# Fitting a minibinder to a MarR-type protein

Let us begin with an arginine in one of the target's loops, which our starting binder held from two directions: a loop paired with its backbone while a helix leaned against it. The target was an HTH marR-type domain-containing protein, and the binder had 78 residues.

Target sequence: MKVNTGAGRGETRDPSDTAQLAYDLRLAMGRVTRRLRQAHAVGDVNLSGVSVLSRLSNDGPDTPTALAEMERVRPQAMASTLTLLEQRGLIGRSPDPADGRRSIVAITDEGRTMLAERRSESVHRLGAVLEEFTADERAALAAALPLLDRLAEQL

Starting binder: GKPKTKLERLIERLYNHYREKYGEDDPIVKRLLLIQEFFGPSDIPDEEFSVDEDSFDIDSPEQVKNLFHRFDVIAEYL

This is the structural model for those sequences.
């Protein structure tokens, strides 16, 4: 039994121990986040595309001009992103009923499915790893979640 | 070496600006540090995440809030 390795946790009440905890937590969370970001399948939509699809899913159809404004990208960059999404069947275009000179882009069922699969893929990958943890280890992670929420709010 | 990405440059400009103006304990400064750590802007090619860094008004609270919202949105789909 390795009793001595637990002594370092008692030092988290020391300012230097708090600084070490902050460093370690920042590093650990960054490593997990980067692994999830890097693990997506070949041919995945890039982050600009994900951002646009999520906006369309949550807020409904909109014009390319409004999307470019909200995403703070140049109109040509938005046009390129939308072309790629349309080529993959993830958005559709239609004339604006109020002004036929404008187009409206909307997420398709395939686009909603792609977003759901991306989220599910990450959750399933995490879940598969967490199944190898003990029940006590999973409970410890679950207990930490409200603290992570508080960190996010206060940072 | 490797040139900085547009996103990396924008995050650094925002960080330096808000840290200098409001200090290291400012909520915006803290949020930018989290973005730097969680997303690794230096590892995100310009083709992966588009941003118009040249026209970005670093003094606009609305534009900063919209940028943070973009990161919140894509974080759900990591």
């Amino acid at each position: 039994m390795k009793v001595n390795t637990g002594a370092g946790r008692g030092e988290t009440r020391d300012p230097s121990d708090t600084a070490q905890l902050a460093y370690d937590l920042r590093l650990a969370m960054g490593r997990v986040t980067r692994r999830l970001r890097q693990a997506h399948a070949v041919g995945d939509v890039n982050l600009s595309g994900v951002s646009v699809l999520s906006r369309l899913s949550n807020d409904g159809p909109d014009t390319p001009t409004a999307l470019a404004e909200m995403e703070r990208v140049r109109p040509q960059a938005m046009a390129s992103t939308l072309t790629l999404l349309e080529q993959r069947g993830l958005i559709g275009r239609s004339p604006d009923p109020a002004d036929g000179r404008r187009s409206i882009v909307a997420i398709t069922d395939e686009g909603r499915t792609m977003l759901a699969e991306r989220r599910s893929e990450s959750v399933h990958r995490l879940g598969a790893v967490l199944e190898e943890f003990t029940a006590d280890e999973r409970a410890a992670l679950a207990a930490a979640l409200p603290l992570l929420d508080r960190l996010a709010e206060q940072l | 070496g490797k040139p900085k990405t547009k996103l990396e440059r924008l995050i650094e400009r925002l960080y330096n600006h808000y840290r200098e103006k409001y200090g290291e304990d400012d909520p915006i400064v803290k949020r930018l540090l989290l973005i730097q750590e969680f997303f690794g802007p230096s590892d995100i090619p310009d083709e992966e995440f588009s941003v118009d860094e040249d026209s970005f008004d670093i003094d606009s609270p609305e534009q900063v809030k919209n940028l943070f919202h973009r990161f919140d949105v894509i974080a759900e789909y990591l």

All structures and binding effects here were computed, and would need testing by experiment. Each variant mutated the binder and was compared with the reference, the best design up to that point.

## 1. E48->R

E48->R was flagged as probably far looser than the reference. E48 had hydrogen-bonded to the backbone of target L47 and S48. With arginine, the complex could not be placed reliably. Perhaps positive charge suited this arginine-rich site poorly.

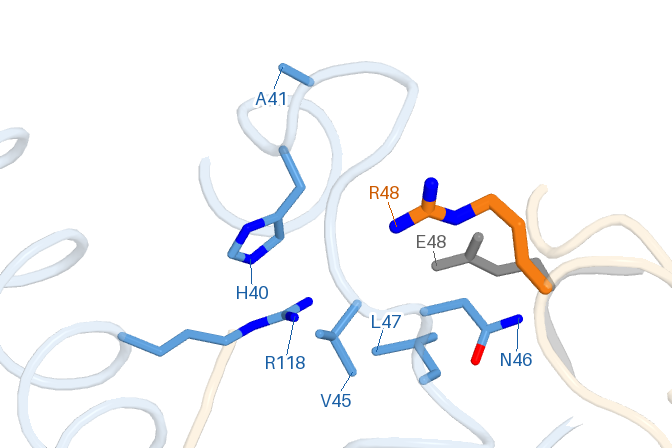
E48->R, with the old side chain gray, the new one orange, and target residues including N46, L47 and R118 blue. Only one of the repeated predictions is pictured each time, with dashes for its possible hydrogen bonds; the text goes by what most predictions agree on, which may be fewer bonds.

## 2. G40->P

The G40->P variant was predicted to gain affinity, and became the reference. Glycine had grazed target R34 and R37; proline grazed only R37, and binder I44 lost its contact with target L47. The contacts offered no explanation, though proline may have usefully stiffened the loop.

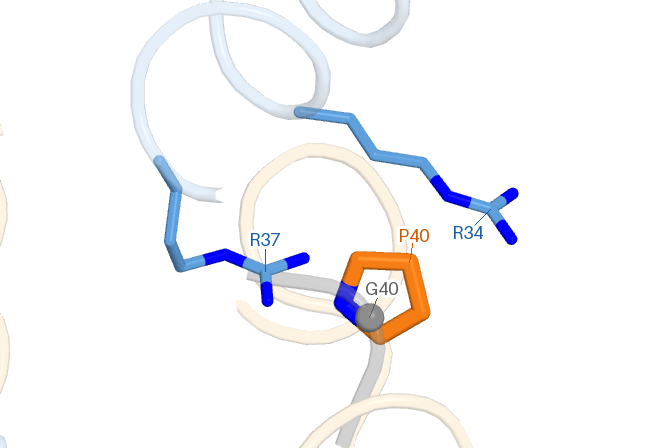
G40->P beside target R34 and R37.

## 3. Q63->D + N66->W

Modelled with the target, Q63->D + N66->W seemed a much weaker binder. In the binder's third helix, Q63 had rested against target R72, and N66 had brushed target M70. No dependable arrangement emerged afterward, and the effects of charge and bulk could not be separated.

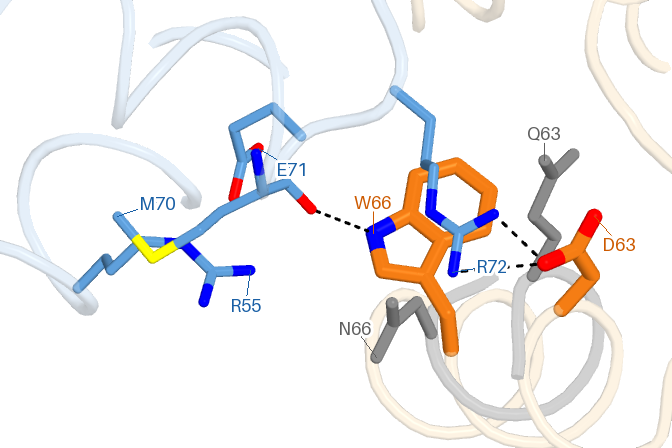
Q63->D + N66->W near target R55, M70, E71 and R72.

## 4. L78->Y

Built from the reference, L78->Y was computed to be by far the weaker binder. The terminal leucine had nestled against target T33, L36 and R37, its backbone bonding to H40 and S122. Tyrosine left the binding geometry uncertain, possibly because its ring was too large.

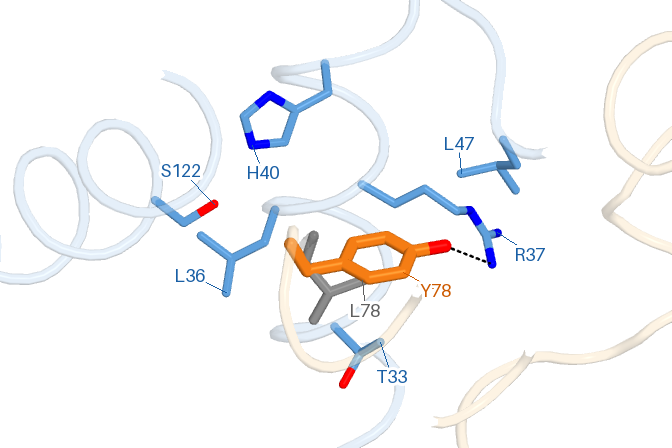
L78->Y among target T33, L36, R37, H40 and S122.

## 5. V73->A

V73->A came up as probably tighter, and was carried forward. Valine, in the third helix, had pressed against target V50 and S54. Alanine only skimmed them, while binder R70 gained a hydrogen bond to target S48. A smaller side chain may have let the helix settle more comfortably.

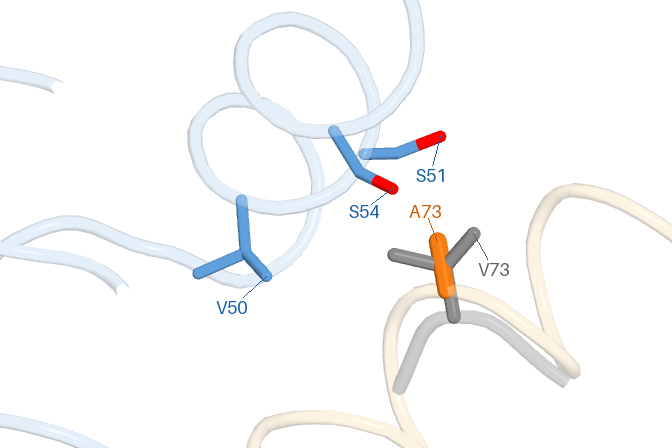
V73->A facing target V50, S51 and S54.

## 6. D52->E + Y77->L

The D52->E + Y77->L variant was expected to lose much of its affinity. Glutamate kept the backbone pairing with target R72 but lost aspartate's salt bridge to R74. Leucine covered less of the target than tyrosine, giving up S54, and binder F56 left target R72. Either mutation could have been responsible.

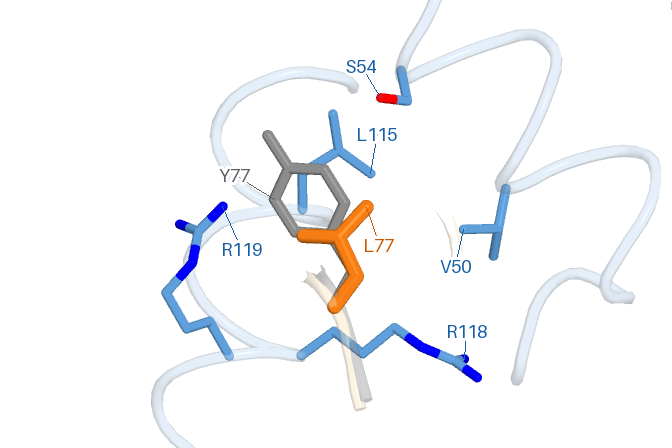
Y77->L with target V50, S54, L115, R118 and R119.

## 7. A73->S

In the modelled complex, A73->S seemed no different as a binder, so alanine stayed. Serine added a hydrogen bond to target S54, which perhaps only repaid the cost of taking its hydroxyl out of water.

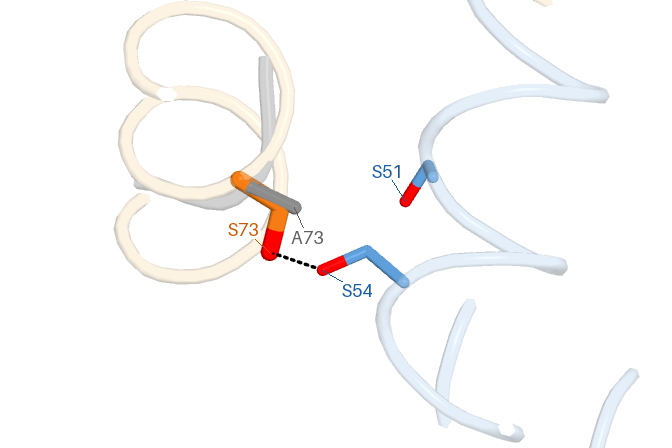
A73->S next to target S51 and S54.

## 8. S55->G + Y77->N

Made from the reference, S55->G + Y77->N was the stronger predicted binder, and both mutations were kept. Glycine retained the loop's backbone bond to target R72 without serine's side-chain bond. Asparagine stayed against target V50 and L115, kept the backbone bond to R118 and hydrogen-bonded to R119. Elsewhere, binder H69 bonded to target R55, while binder E76 lost its salt bridge to R119. Neither mutation could take the credit alone.

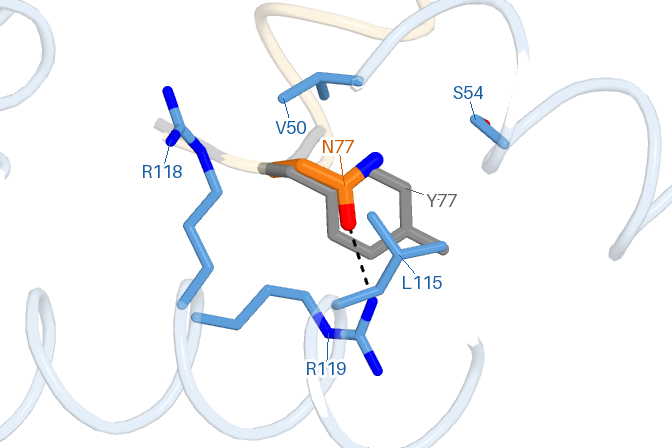
Y77->N amid target V50, S54, L115, R118 and R119.

## 9. L78->F

L78->F was marked as probably far looser. Phenylalanine kept leucine's contacts with target T33 and R37 and reached L36, but the backbone bond to H40 disappeared, and binder F39 came away from T33. Together with the tyrosine result, this suggested that an aromatic ring crowded this corner.

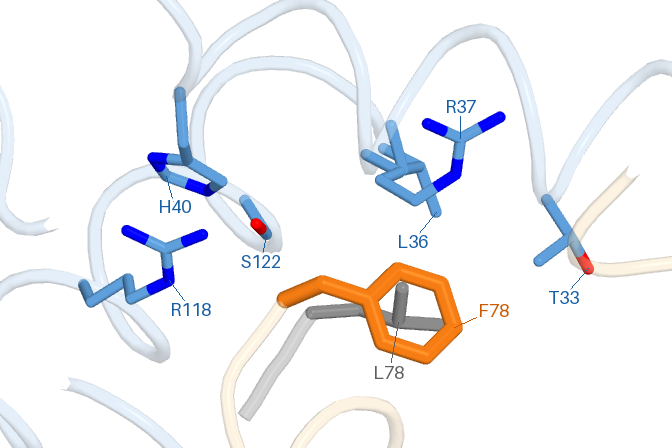
L78->F surrounded by target T33, L36, R37, H40 and S122.

## 10. F49->S

The F49->S variant was predicted to lose affinity sharply. F49 had only lightly touched target L47 and S48, yet serine yielded no trustworthy complex. Such slight contacts did not explain the loss; the ring may have supported the binder's own loop.

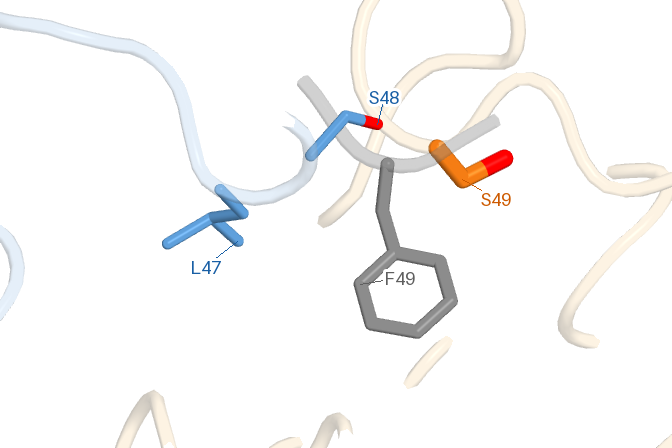
F49->S near target L47 and S48.

## 11. F38->K + G55->K

As modelled, F38->K + G55->K appeared to bind far more weakly. F38, in the second helix, had lain across target M29 and G30, whereas lysine met T33. Binder K55 lacked glycine's backbone bond to target R72. Some contacts formed elsewhere, but others vanished, including binder D43's salt bridge to target R34. Added positive charge may have hurt at either position.

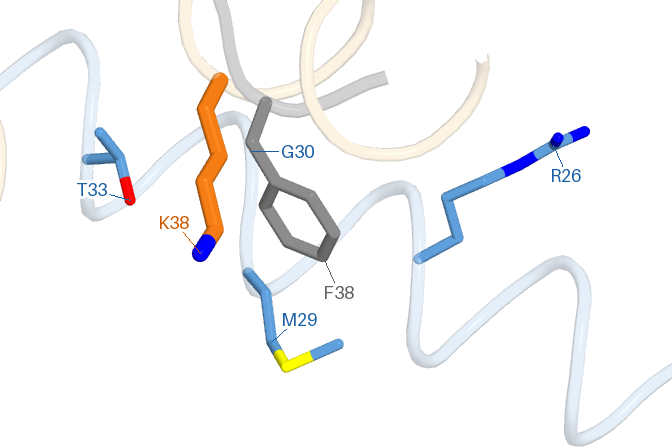
F38->K alongside target R26, M29, G30 and T33.

## 12. N77->D

Derived from the reference, N77->D was computed to be much the weaker binder. Aspartate formed a salt bridge with target R119, but lost the contact with L115 and the backbone bond to R118. Binder F39 also left target T33. Apparently, a matching charge could not make up for the neutral amide's fit.

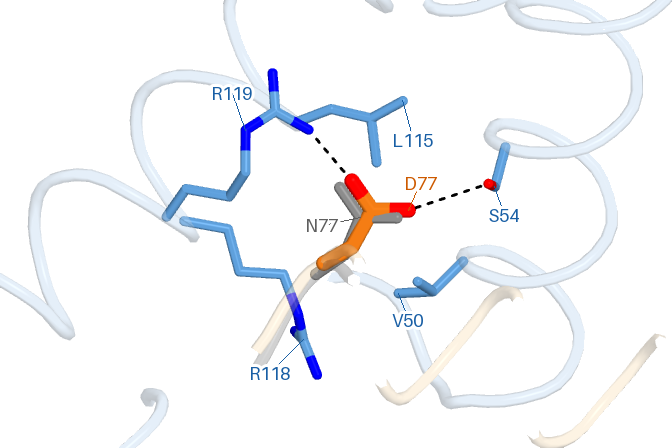
N77->D with target V50, L115, R118 and R119.

## 13. F39->R

F39->R was flagged as likely to be far looser. The loop phenylalanine had leaned on target T33 and R37, while arginine found no lasting partner. Repulsion from R37 plausibly compounded the loss of nonpolar contact.

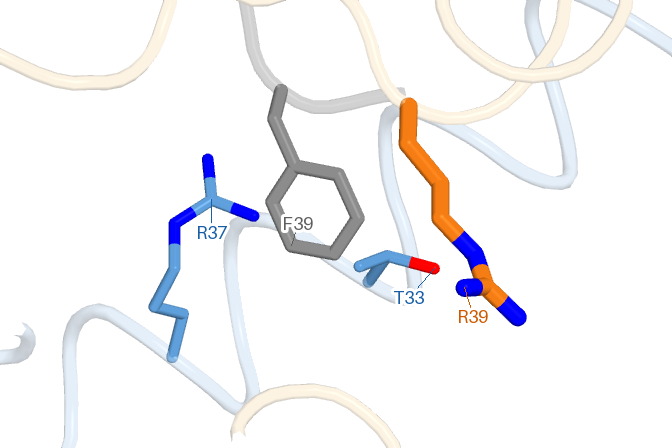
F39->R beside target T33 and R37.

## 14. E48->K

The E48->K variant was expected to suffer a large loss of affinity. Like glutamate, lysine touched target N46 and paired with the backbone of L47 and S48, so the contacts gave no reason. Since arginine had also fared badly here, charge reversal was a reasonable suspect.

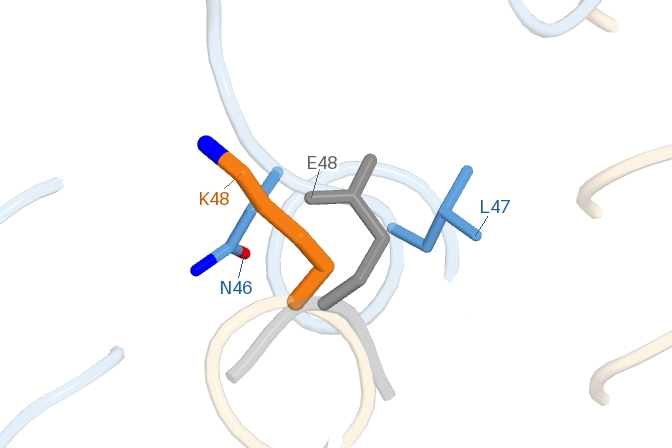
E48->K next to target N46 and L47.

## 15. L34->I + Q63->W

Modelled in complex, L34->I + Q63->W seemed a weaker binder. Isoleucine, like leucine, merely brushed target L155. Tryptophan still lay against target R72 but lacked glutamine's hydrogen bond. Binder G55 and F56 also lost hold of R72, and binder R70 of target S48. That pointed toward position 63, although neither mutation was tried alone.

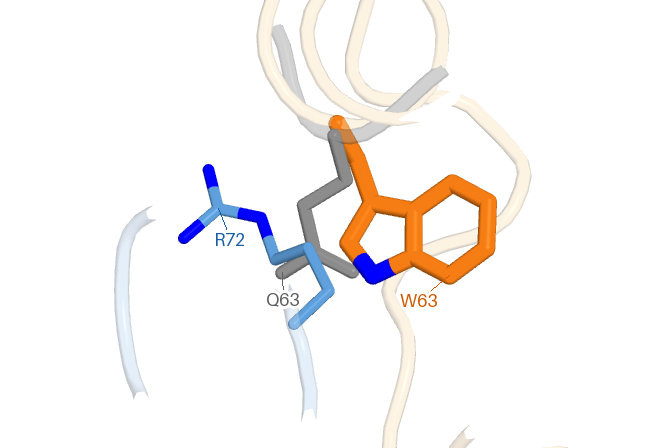
Q63->W against target R72.

## 16. E47->H

Built from the reference, E47->H was predicted to bind neither more strongly nor more weakly, and was not kept. Both residues bonded to target N46 through their backbone, which probably made the side chain less important.

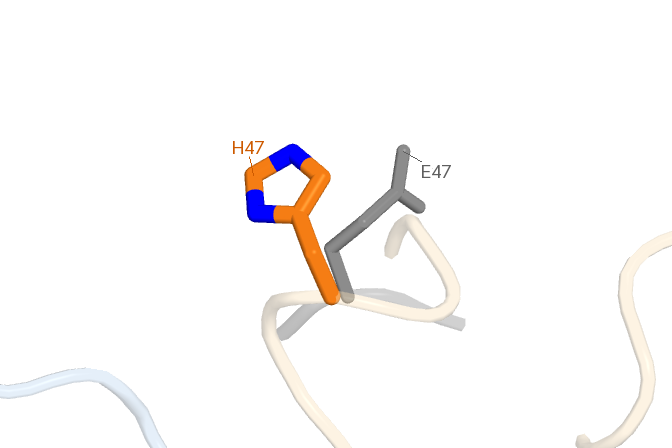
E47->H, with no target residue near enough to draw.

## The overall best design

The best design carried G40->P + S55->G + V73->A + Y77->N. It ranked far above the start in predicted binding, and its interface was modelled with confidence.

Final binder: GKPKTKLERLIERLYNHYREKYGEDDPIVKRLLLIQEFFPPSDIPDEEFSVDEDGFDIDSPEQVKNLFHRFDAIAENL

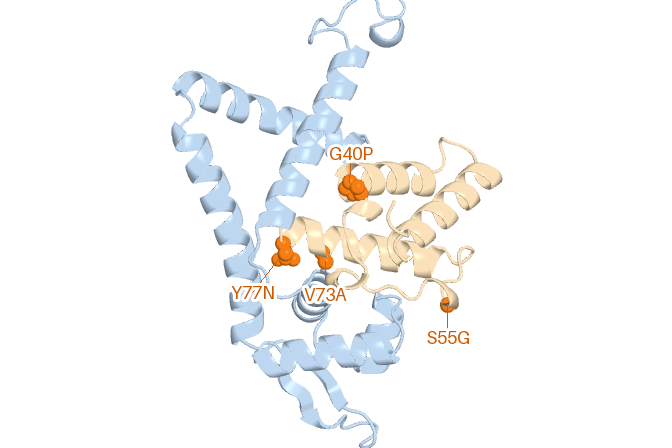
The final complex, with the target pale blue, the binder pale orange and the side chains that differ from the start as orange spheres.

So what did this target want? The predictions favored an acidic binder facing its arginines: E37 met target R26, D43 met R34, and D52 and D54 met R74. The binder's long loop also used its backbone, pairing E48 with target L47 and S48, and D52 with target R72, which binder Q63 held as well.

Among nonpolar residues, they favored binder F38 and F39 along the target helix from M29 to R37, P40 and F49 in the loop, and leucine at 78. The third helix did best with a small residue at 73, alanine or serine, and with neutral asparagine at 77, in company with glycine at loop position 55.

They disfavored positive charge at binder positions 39 and 48, aromatic rings at 78, serine at 49 and aspartate at 77, even though that aspartate made a salt bridge.